Tuning a minibinder against V-type proton ATPase subunit E

The target is V-type proton ATPase subunit E from Hathewaya.

Target sequence: MSNLENLTSKILEDSKVKAEEILQKAKEEADKILKQKSDSAEAVKKSFIDKAMAEAESKKARIISNAELKGRNIKLKAKQQVIADVYSKAVEELGNMSAEEFKAYLKNNVESLKLSGGEEIILSEKFKSVIDDNMINELKLVRSNDNREIPEGFIIVCKGIEYNFTFEALVASMKKELEHEVASMLFQ

Starting binder sequence: MEEERYELQVRLVASLIVFKISILRGFIPSSDPDDFFKRFFPDVDDDDFDELKEKFDRFRKKL

Here is the predicted structure of the unmutated complex.
């Protein structure tokens, strides 16, 4: 072989090796870029999924919390309604007392006031006929000229002061004292 | 059934409230708890009445 053919063959071989090295480095850089872009895309995808799952869990927790609060409010309202119904029924049944019971109620409360005499009484419509003039005079009272309708029971007017002995007021005055006992009887 | 049971419970507790108020304010002419209790349950059959009366007596004794 001539020295020129050997030199030419060596130059071609060296150029081929360098070309292969350049292509291999380019492929490695391309692969590196593709991997970086794939990893970045995967991280963005994971971030969106993680955010969506966190938002879903937060929404679920709020829905459950609101349902529990609503359930507690419904139960509280129901208990308050039962208590109100009981006191309303108690007022009604006090209004159904006998004439004799009402006379005792009237007498005991008027005497406890230790009045000077001549005070006015306003009777509710139901009890106007139950209490005759003889009993009113016995208690040293006079029937009021005030014909207003009042809740069941009576009112004593003394020097512009009204002493309210209606059953609604009686039950209302006892609510604080009876509160725990009523709740115990209803909810225990 | 639930509405009827609710109404009876309301009447039972109301009867105890009225009884306690009447004793504390001293205006029941008779202190007989049985006669007083009958006023709240005039329309109840004998079996139901006895059950309600036992509850009334149990709670009344805690007073």
């Amino acid at each position: 072989m001539s020295n020129l053919e050997n030199l030419t063959s060596k130059i071609l071989e060296d150029s081929k090796v360098k070309a292969e090295e350049i292509l291999q480095k380019a492929k490695e850089e391309a692969d590196k870029i593709l991997k970086q872009k794939s990893d970045s895309a995967e991280a963005v995808k994971k971030s969106f999924i993680d955010k969506a799952m966190a938002e879903a869990e937060s929404k679920k927790a709020r829905i459950i919390s609101n349902a529990e609060l609503k359930g507690r409010n419904i139960k509280l309202k129901a208990k308050q309604q039962v208590i109100a119904d009981v006191y309303s029924k108690a007022v009604e049944e006090l209004g159904n007392m006998s004439a004799e019971e009402f006379k005792a109620y009237l007498k005991n409360n008027v005497e406890s006031l230790k009045l000077s005499g001549g005070e006015e009484i306003i009777l509710s419509e139901k009890f106007k006929s139950v209490i005759d003039d003889n009993m009113i005079n016995e208690l040293k009272l006079v029937r009021s000229n005030d014909n207003r309708e009042i809740p069941e029971g009576f009112i004593i007017v003394c020097k512009g002061i009204e002493y309210n002995f209606t059953f609604e007021a009686l039950v209302a005055s006892m609510k604080k004292e009876l509160e725990h006992e009523v709740a115990s009887m209803l909810f225990q | 059934m639930e509405e009827e049971r609710y109404e009876l419970q309301v009447r039972l507790v109301a009867s105890l409230i009225v009884f306690k108020i009447s004793i504390l304010r001293g205006f029941i002419p008779s202190s007989d708890p049985d006669d007083f209790f009958k006023r709240f349950f005039p329309d109840v059959d004998d079996d139901d009445f006895d059950e309600l009366k036992e509850k009334f007596d149990r709670f009344r004794k805690k007073l």

All structures and binding outcomes here are computer predictions, and none has been measured.

The first step mutates the binder with R11D and F40R, and its predicted affinity for the target falls. In the binder's first helix, Asp11 replaces a like-charge encounter with the target's Lys89 by a salt bridge. In the second, Arg40 pairs with the target's Glu93, where Phe40 packed. Both residues give up packing, and exposed salt bridges may repay little of that because water competes for the charges. The starting design remains the current lead.

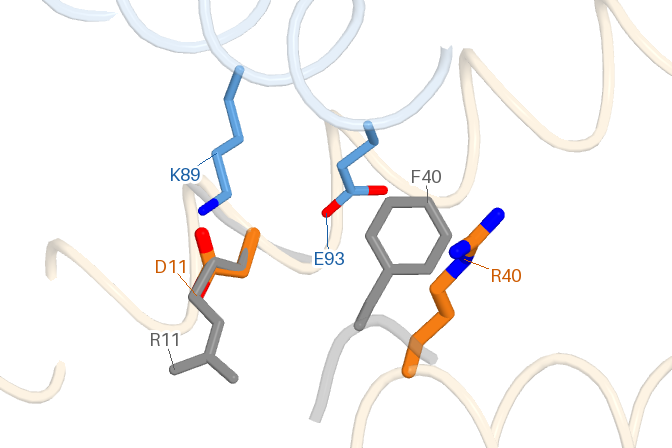
R11D and F40R beside the target's Lys89 and Glu93, with old side chains gray, new ones orange and target residues blue. Here and below, any dashes link polar atoms that lie close in one sampled model; the text follows the consensus of the predictions, so the two can differ.

The next step tries R25Q and F27I. Computationally, this binder compares favorably with the current lead. At the end of the first helix, Arg25 packed only against the target's Leu170. Gln25 keeps that contact, adds the target's Tyr105 and hydrogen bonds with its Asn108 and Asn109, a polar patch that plausibly suits a neutral amide. In the following loop, Ile27 rests on the target's Glu101 and Tyr105, leaving Leu94, Met97 and Ala104, which Phe27 touched. Both mutations are carried forward.

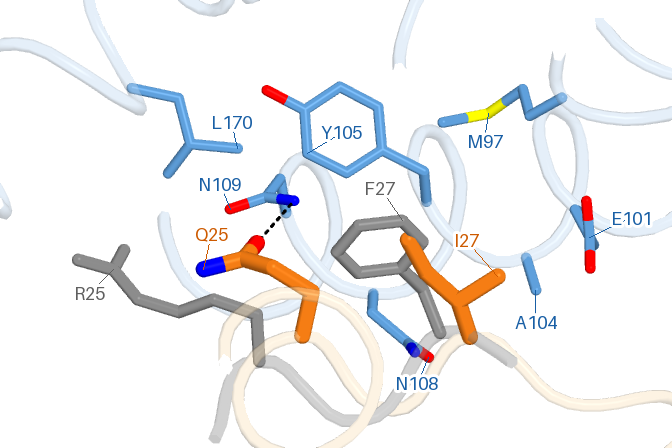
F27I and R25Q with the target's Met97, Glu101, Tyr105, Asn108, Asn109 and Leu170.

The variant with S22M, P33A, F59Y and K62M is predicted to bind more tightly than the current lead. Met22 reaches the target's Glu101, where serine had no steady partner. In the third helix, Tyr59 preserves the ring packing on the target's Met185 while its hydroxyl bonds to Gln188. Binder Met62 only grazes the target, and Ala33 stays clear. The added reach may help, though the credit cannot be divided. All four are kept.

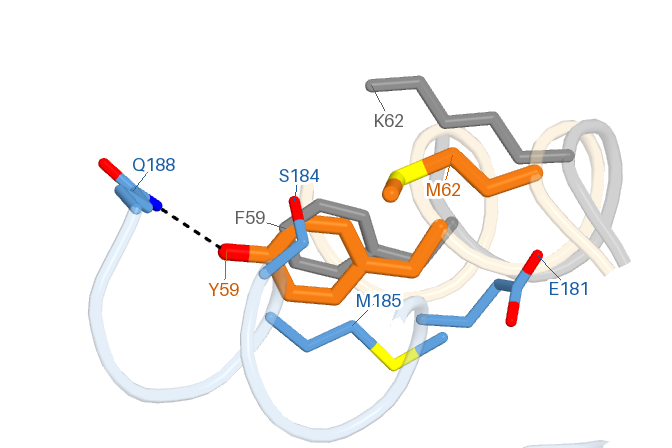
F59Y and K62M near the target's Glu181, Ser184, Met185 and Gln188.

Once L16V, K20Y, I28L and F40E are introduced, the design becomes a tighter binder in the model. Lys20 formed a salt bridge with the target's Glu177 and packed on Leu178. Tyr20 hydrogen bonds to that glutamate and covers both Leu178 and Met174, so a ring with a polar tip seems suited to this mixed surface. Binder Val16 still meets the target's Met185, Leu28 hardly engages, and Glu40 sits near the target's like-charged Glu93. The group becomes the current lead, apparent charge clash included.

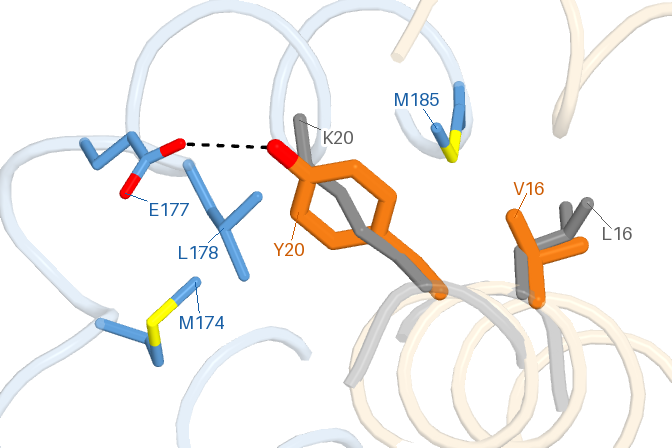
K20Y and L16V with the target's Met174, Glu177, Leu178 and Met185.

Should the binder carry V13K, V18R, Y20F and M22I, its predicted affinity drops sharply. The model cannot place this variant reliably, so only the old contacts offer clues. Val13 sits against the target's Val86, Met185 and Leu186, and Val18 against its Ala90 and Leu94. Long, charged side chains are probably costly in such nonpolar sites. Phe20 also lacks the hydroxyl that bonded to the target's Glu177, and Ile22 replaces a methionine now resting on its Met97. None is kept.

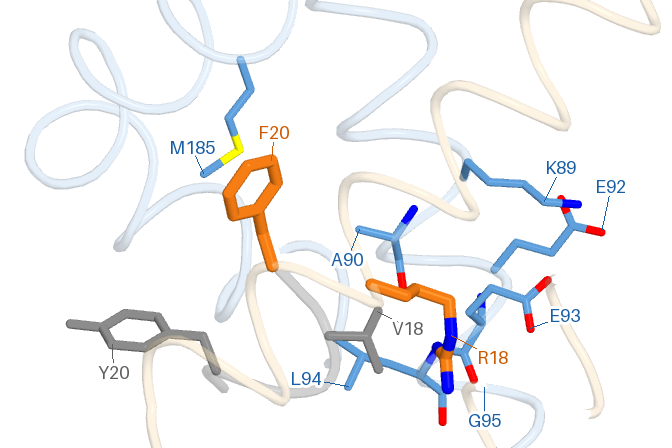
Y20F and V18R, laid onto the earlier design's pose, near the target's Lys89, Ala90, Glu93, Leu94 and Met185.

With Y6F, I17Y, G26N and E40K, computed binding compares unfavorably with the current lead. Phe6 loses the hydrogen bond to the target's Asp85. Tyr17 keeps the isoleucine's partners and adds the target's Ala90 and Val171, while Lys40 forms a salt bridge with its Glu93. Asn26 retains the backbone bond to the target's Asn108. However, binder Ala14 and Leu63 each lose a contact and Tyr20 loses its hydrogen bond, suggesting that the bulky ring at 17 unsettles the fit. The lead stands.

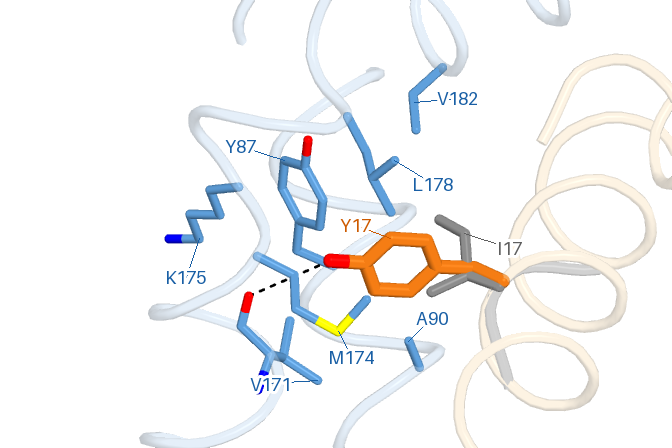
I17Y among the target's Tyr87, Ala90, Val171, Met174, Leu178 and Val182.

The E40S and D47E variant is expected to bind about as tightly as the current lead. Ser40 removes the like-charge pairing with the target's Glu93 and makes no lasting contact, and loop position 47 stays off the target either way. The apparent repulsion therefore seems to cost little. Neither mutation is adopted.

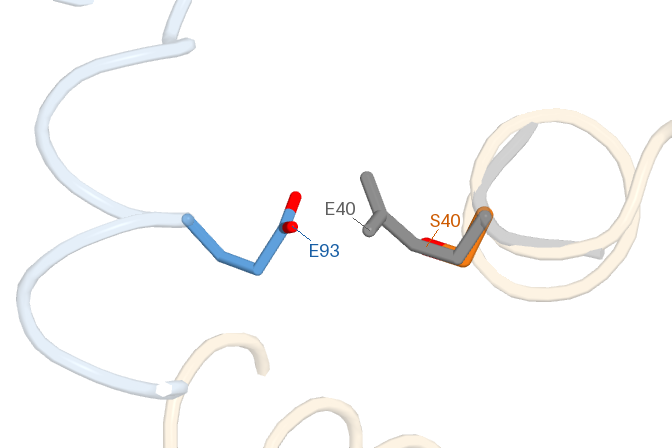
E40S beside the target's Glu93.

Introducing Y6T, A14V, G26A and I27T makes a weaker binder in the model. Thr6 no longer reaches the target's Val82 or Asp85. Val14 adds a contact with the target's Val86, but binder Val10 and Val13 both lose theirs, as if the larger side chain props the helix away. In the loop, Ala26 keeps its backbone bond, and the more polar Thr27 holds the target's Tyr105 while trading Glu101 for Ala104. The set is dropped.

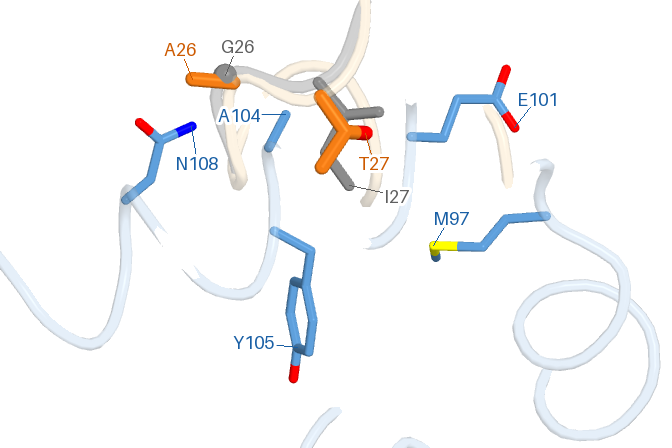
I27T and G26A with the target's Glu101, Ala104, Tyr105 and Asn108.

If the binder takes E40W and Y59R, its predicted affinity falls. Trp40 packs on the target's Glu93, and Arg59 reproduces the tyrosine's packing and hydrogen bond at the target's Met185. Binder Gln9 loses its own bond to that methionine's backbone. A flexible arginine may cover the spot less well than a ring, but the contacts do not clearly explain the decline. The lead is unchanged.

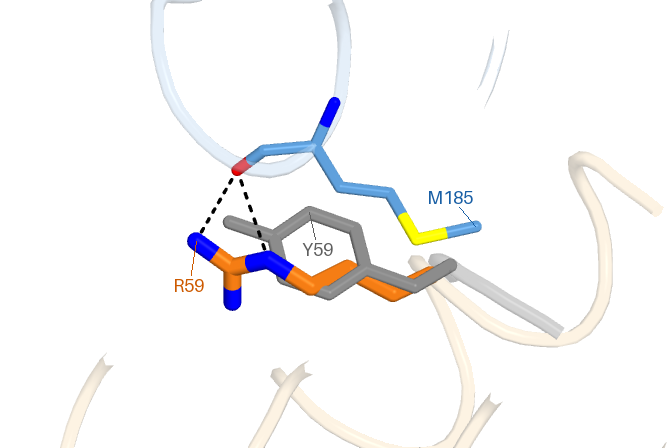
Y59R beside the target's Met185.

Computationally, the binder carrying V10I, V13I, I17L and R39P compares very unfavorably with the current lead. Ile10 and Ile13 keep the valines' partners, while Leu17 exchanges the target's Val182 for Ala90. Pro39 abolishes the salt bridge to the target's Glu101 and, lacking a backbone NH, may distort the second helix. Binder Gln9 and Tyr20 also lose hydrogen bonds, so even these mild hydrophobic swaps may shift the fit. All four are discarded.

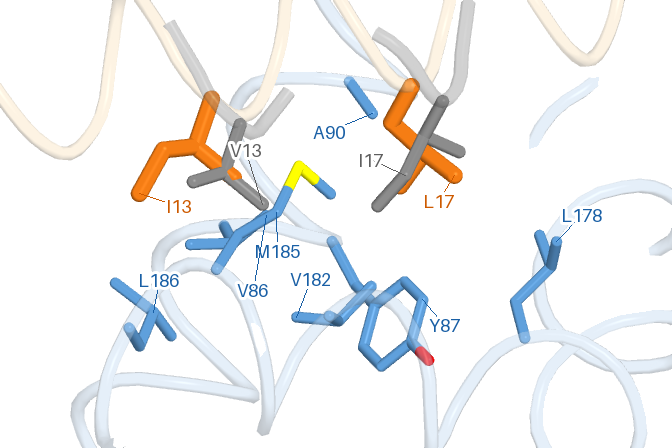
I17L and V13I with the target's Val86, Tyr87, Ala90, Leu178, Val182, Met185 and Leu186.

The R39A and L63A variant is predicted to bind far less tightly than the current lead. Neither alanine reaches the target. Arg39 supplied the salt bridge to the target's Glu101, and Leu63, at the binder's C terminus, packed on its Leu178, Glu181 and Met185. Removing two separate anchors probably explains the size of the loss, although their shares are unknown. Both original residues stay.

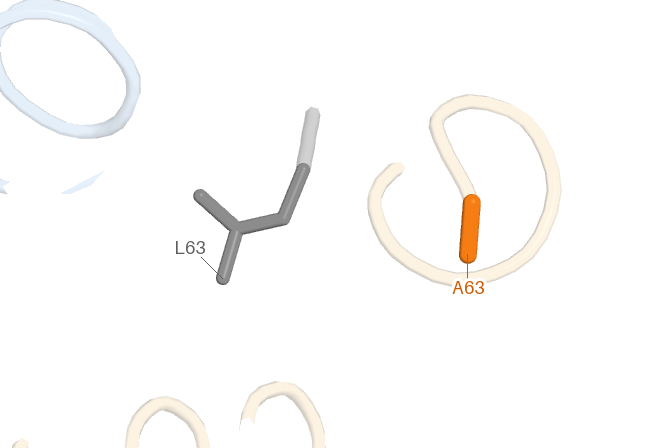
L63A, with the old binder laid onto the new pose and no target residue close enough to be drawn.

Once Q9F and I27K are in place, the design becomes a much weaker binder by prediction, with no dependable bound arrangement. Phe9 cannot make the side-chain hydrogen bond that glutamine offered the backbone of the target's Met185. Lys27 puts a charge where isoleucine packed on the target's Tyr105 and Glu101, and the nearby glutamate does not rescue the variant. Either change could be responsible, and neither is kept.

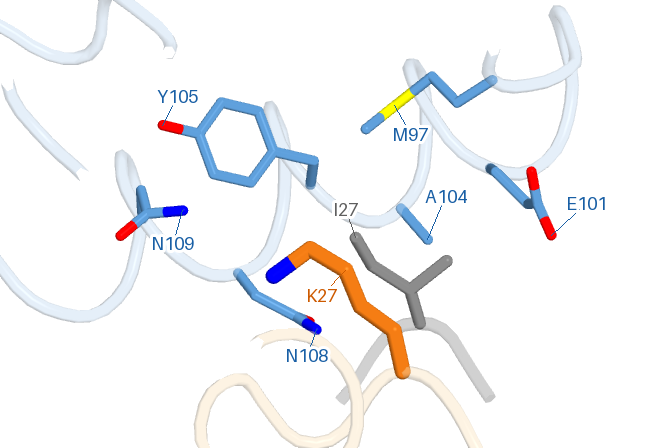
I27K near the target's Met97, Glu101, Ala104, Tyr105 and Asn108.

Should the binder carry V13A, I21A, M22R and Q25Y, its modelled affinity falls steeply. Ala13 loses the target's Met185 and Leu186, and Ala21 loses its Leu94 and Leu170. Tyr25 gives up the target's Tyr105 and Asn108, keeping Leu170 and a backbone bond to Asn109. Arg22 gains a salt bridge with the target's Glu101, apparently too little to offset a hollowed hydrophobic face. The current lead holds.

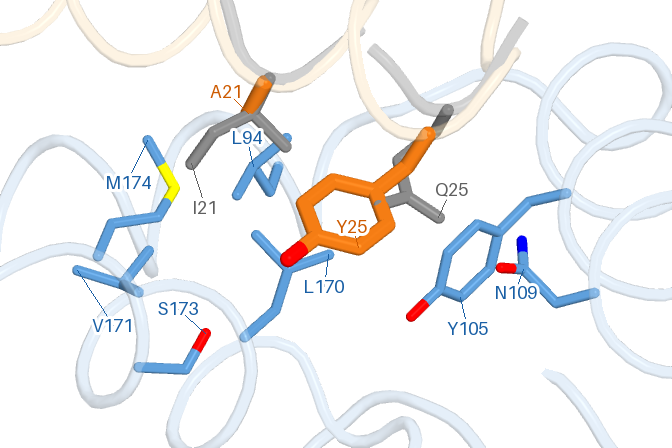
Q25Y and I21A with the target's Leu94, Tyr105, Asn109, Leu170 and Met174.

Computed binding for V10L, V13A, I17L and Q25D compares unfavorably with the current lead. Leu10 loses the target's Lys89, Ala13 again touches only its Val86, and Leu17 trades its Leu178 for Ala90. The shorter, charged Asp25 no longer reaches the target's Asn109 or Leu170. Packing thins along the first helix, a likely cause of the decline, and the set is rejected.

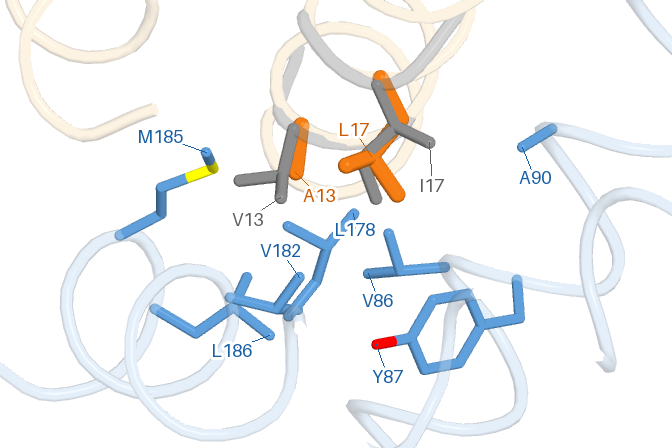
I17L and V13A with the target's Val86, Tyr87, Ala90, Leu178, Val182, Met185 and Leu186.

The Y6E and I27V variant may well match the current lead in predicted affinity. Glu6 merely brushes the target's Val82 and makes no bond to Asp85. Val27 preserves the packing on the target's Glu101 and Tyr105 and adds Ala104. Unless the two effects cancel, Tyr6 is dispensable, and the earlier losses involving position 6 probably owe more to the accompanying mutations. The lead is retained.

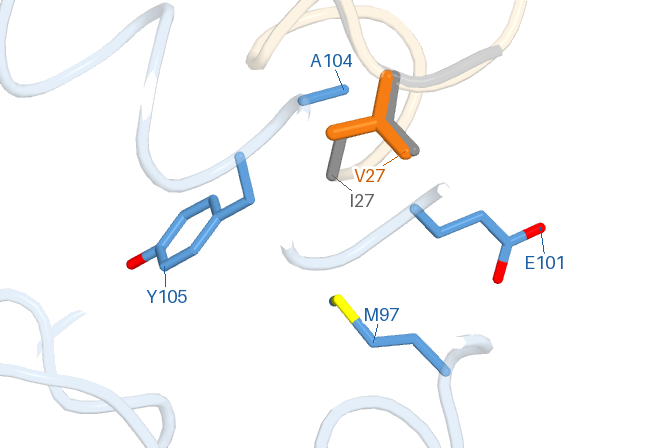
I27V with the target's Met97, Glu101, Ala104 and Tyr105.

With V18F and G26Q introduced, the design becomes a far weaker binder in the model. Phe18 leaves the target's Ala90 and lies on its Glu93 and Leu94, while Gln26 loses the backbone bond to its Asn108. Binder Ile21 and Gln25 both slip off the target's Leu170, and Ile17 off Leu178. The ring may be wedging the helix outward, or the loop may miss glycine's flexibility. Neither mutation is kept.

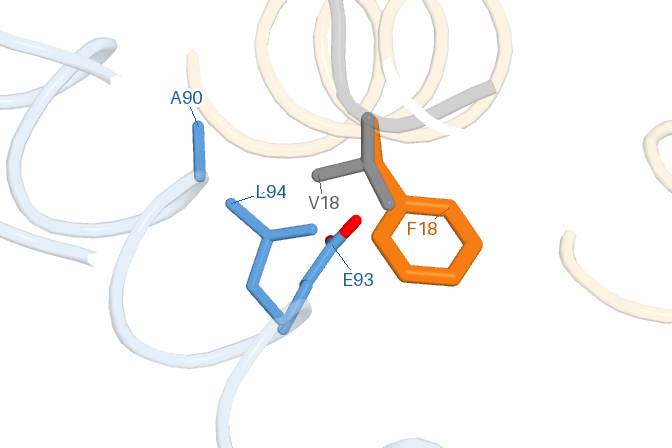
V18F beside the target's Ala90, Glu93 and Leu94.

The best design overall comes from the fourth step and is predicted to bind far better than the start. It carries L16V, K20Y, S22M, R25Q, F27I, I28L, P33A, F40E, F59Y and K62M.

Final binder sequence: MEEERYELQVRLVASVIVFYIMILQGILPSSDADDFFKREFPDVDDDDFDELKEKFDRYRKML

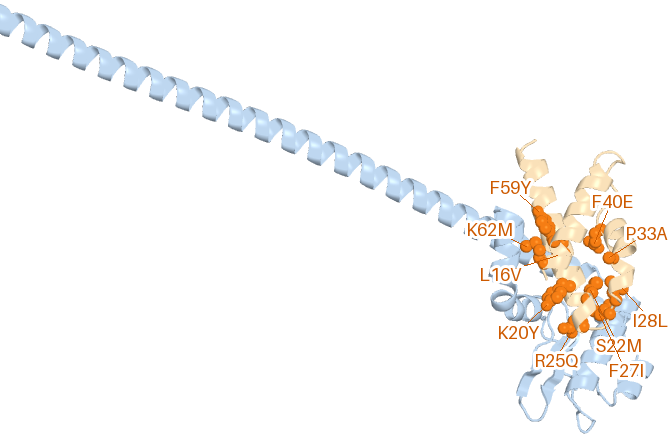
The final complex, with the target pale blue, the binder pale orange and side chains that differ from the start as orange spheres.

Although mutations were always tested in groups, the predictions favor a closely fitted hydrophobic face on the binder's first helix. Val10, Val13, Ala14, Ile17, Val18 and Ile21 cover a target surface that includes Val86, Ala90, Leu94, Leu170, Leu178 and Met185. Beside them, binder Tyr20 combines packing with a hydrogen bond to the target's Glu177, and Gln25 and Gly26 engage its Asn108 and Asn109 patch. Position 27 suits isoleucine or valine against the target's Tyr105. The predictions also favor keeping Arg39 opposite the target's Glu101, and Gln9, Tyr59, Met62 and Leu63 around its Met185.

Binder positions 6 and 40 appear more forgiving. The predictions argue against adding charge or bulk to the hydrophobic face, trimming its anchors to alanine, or trading packing for exposed salt bridges.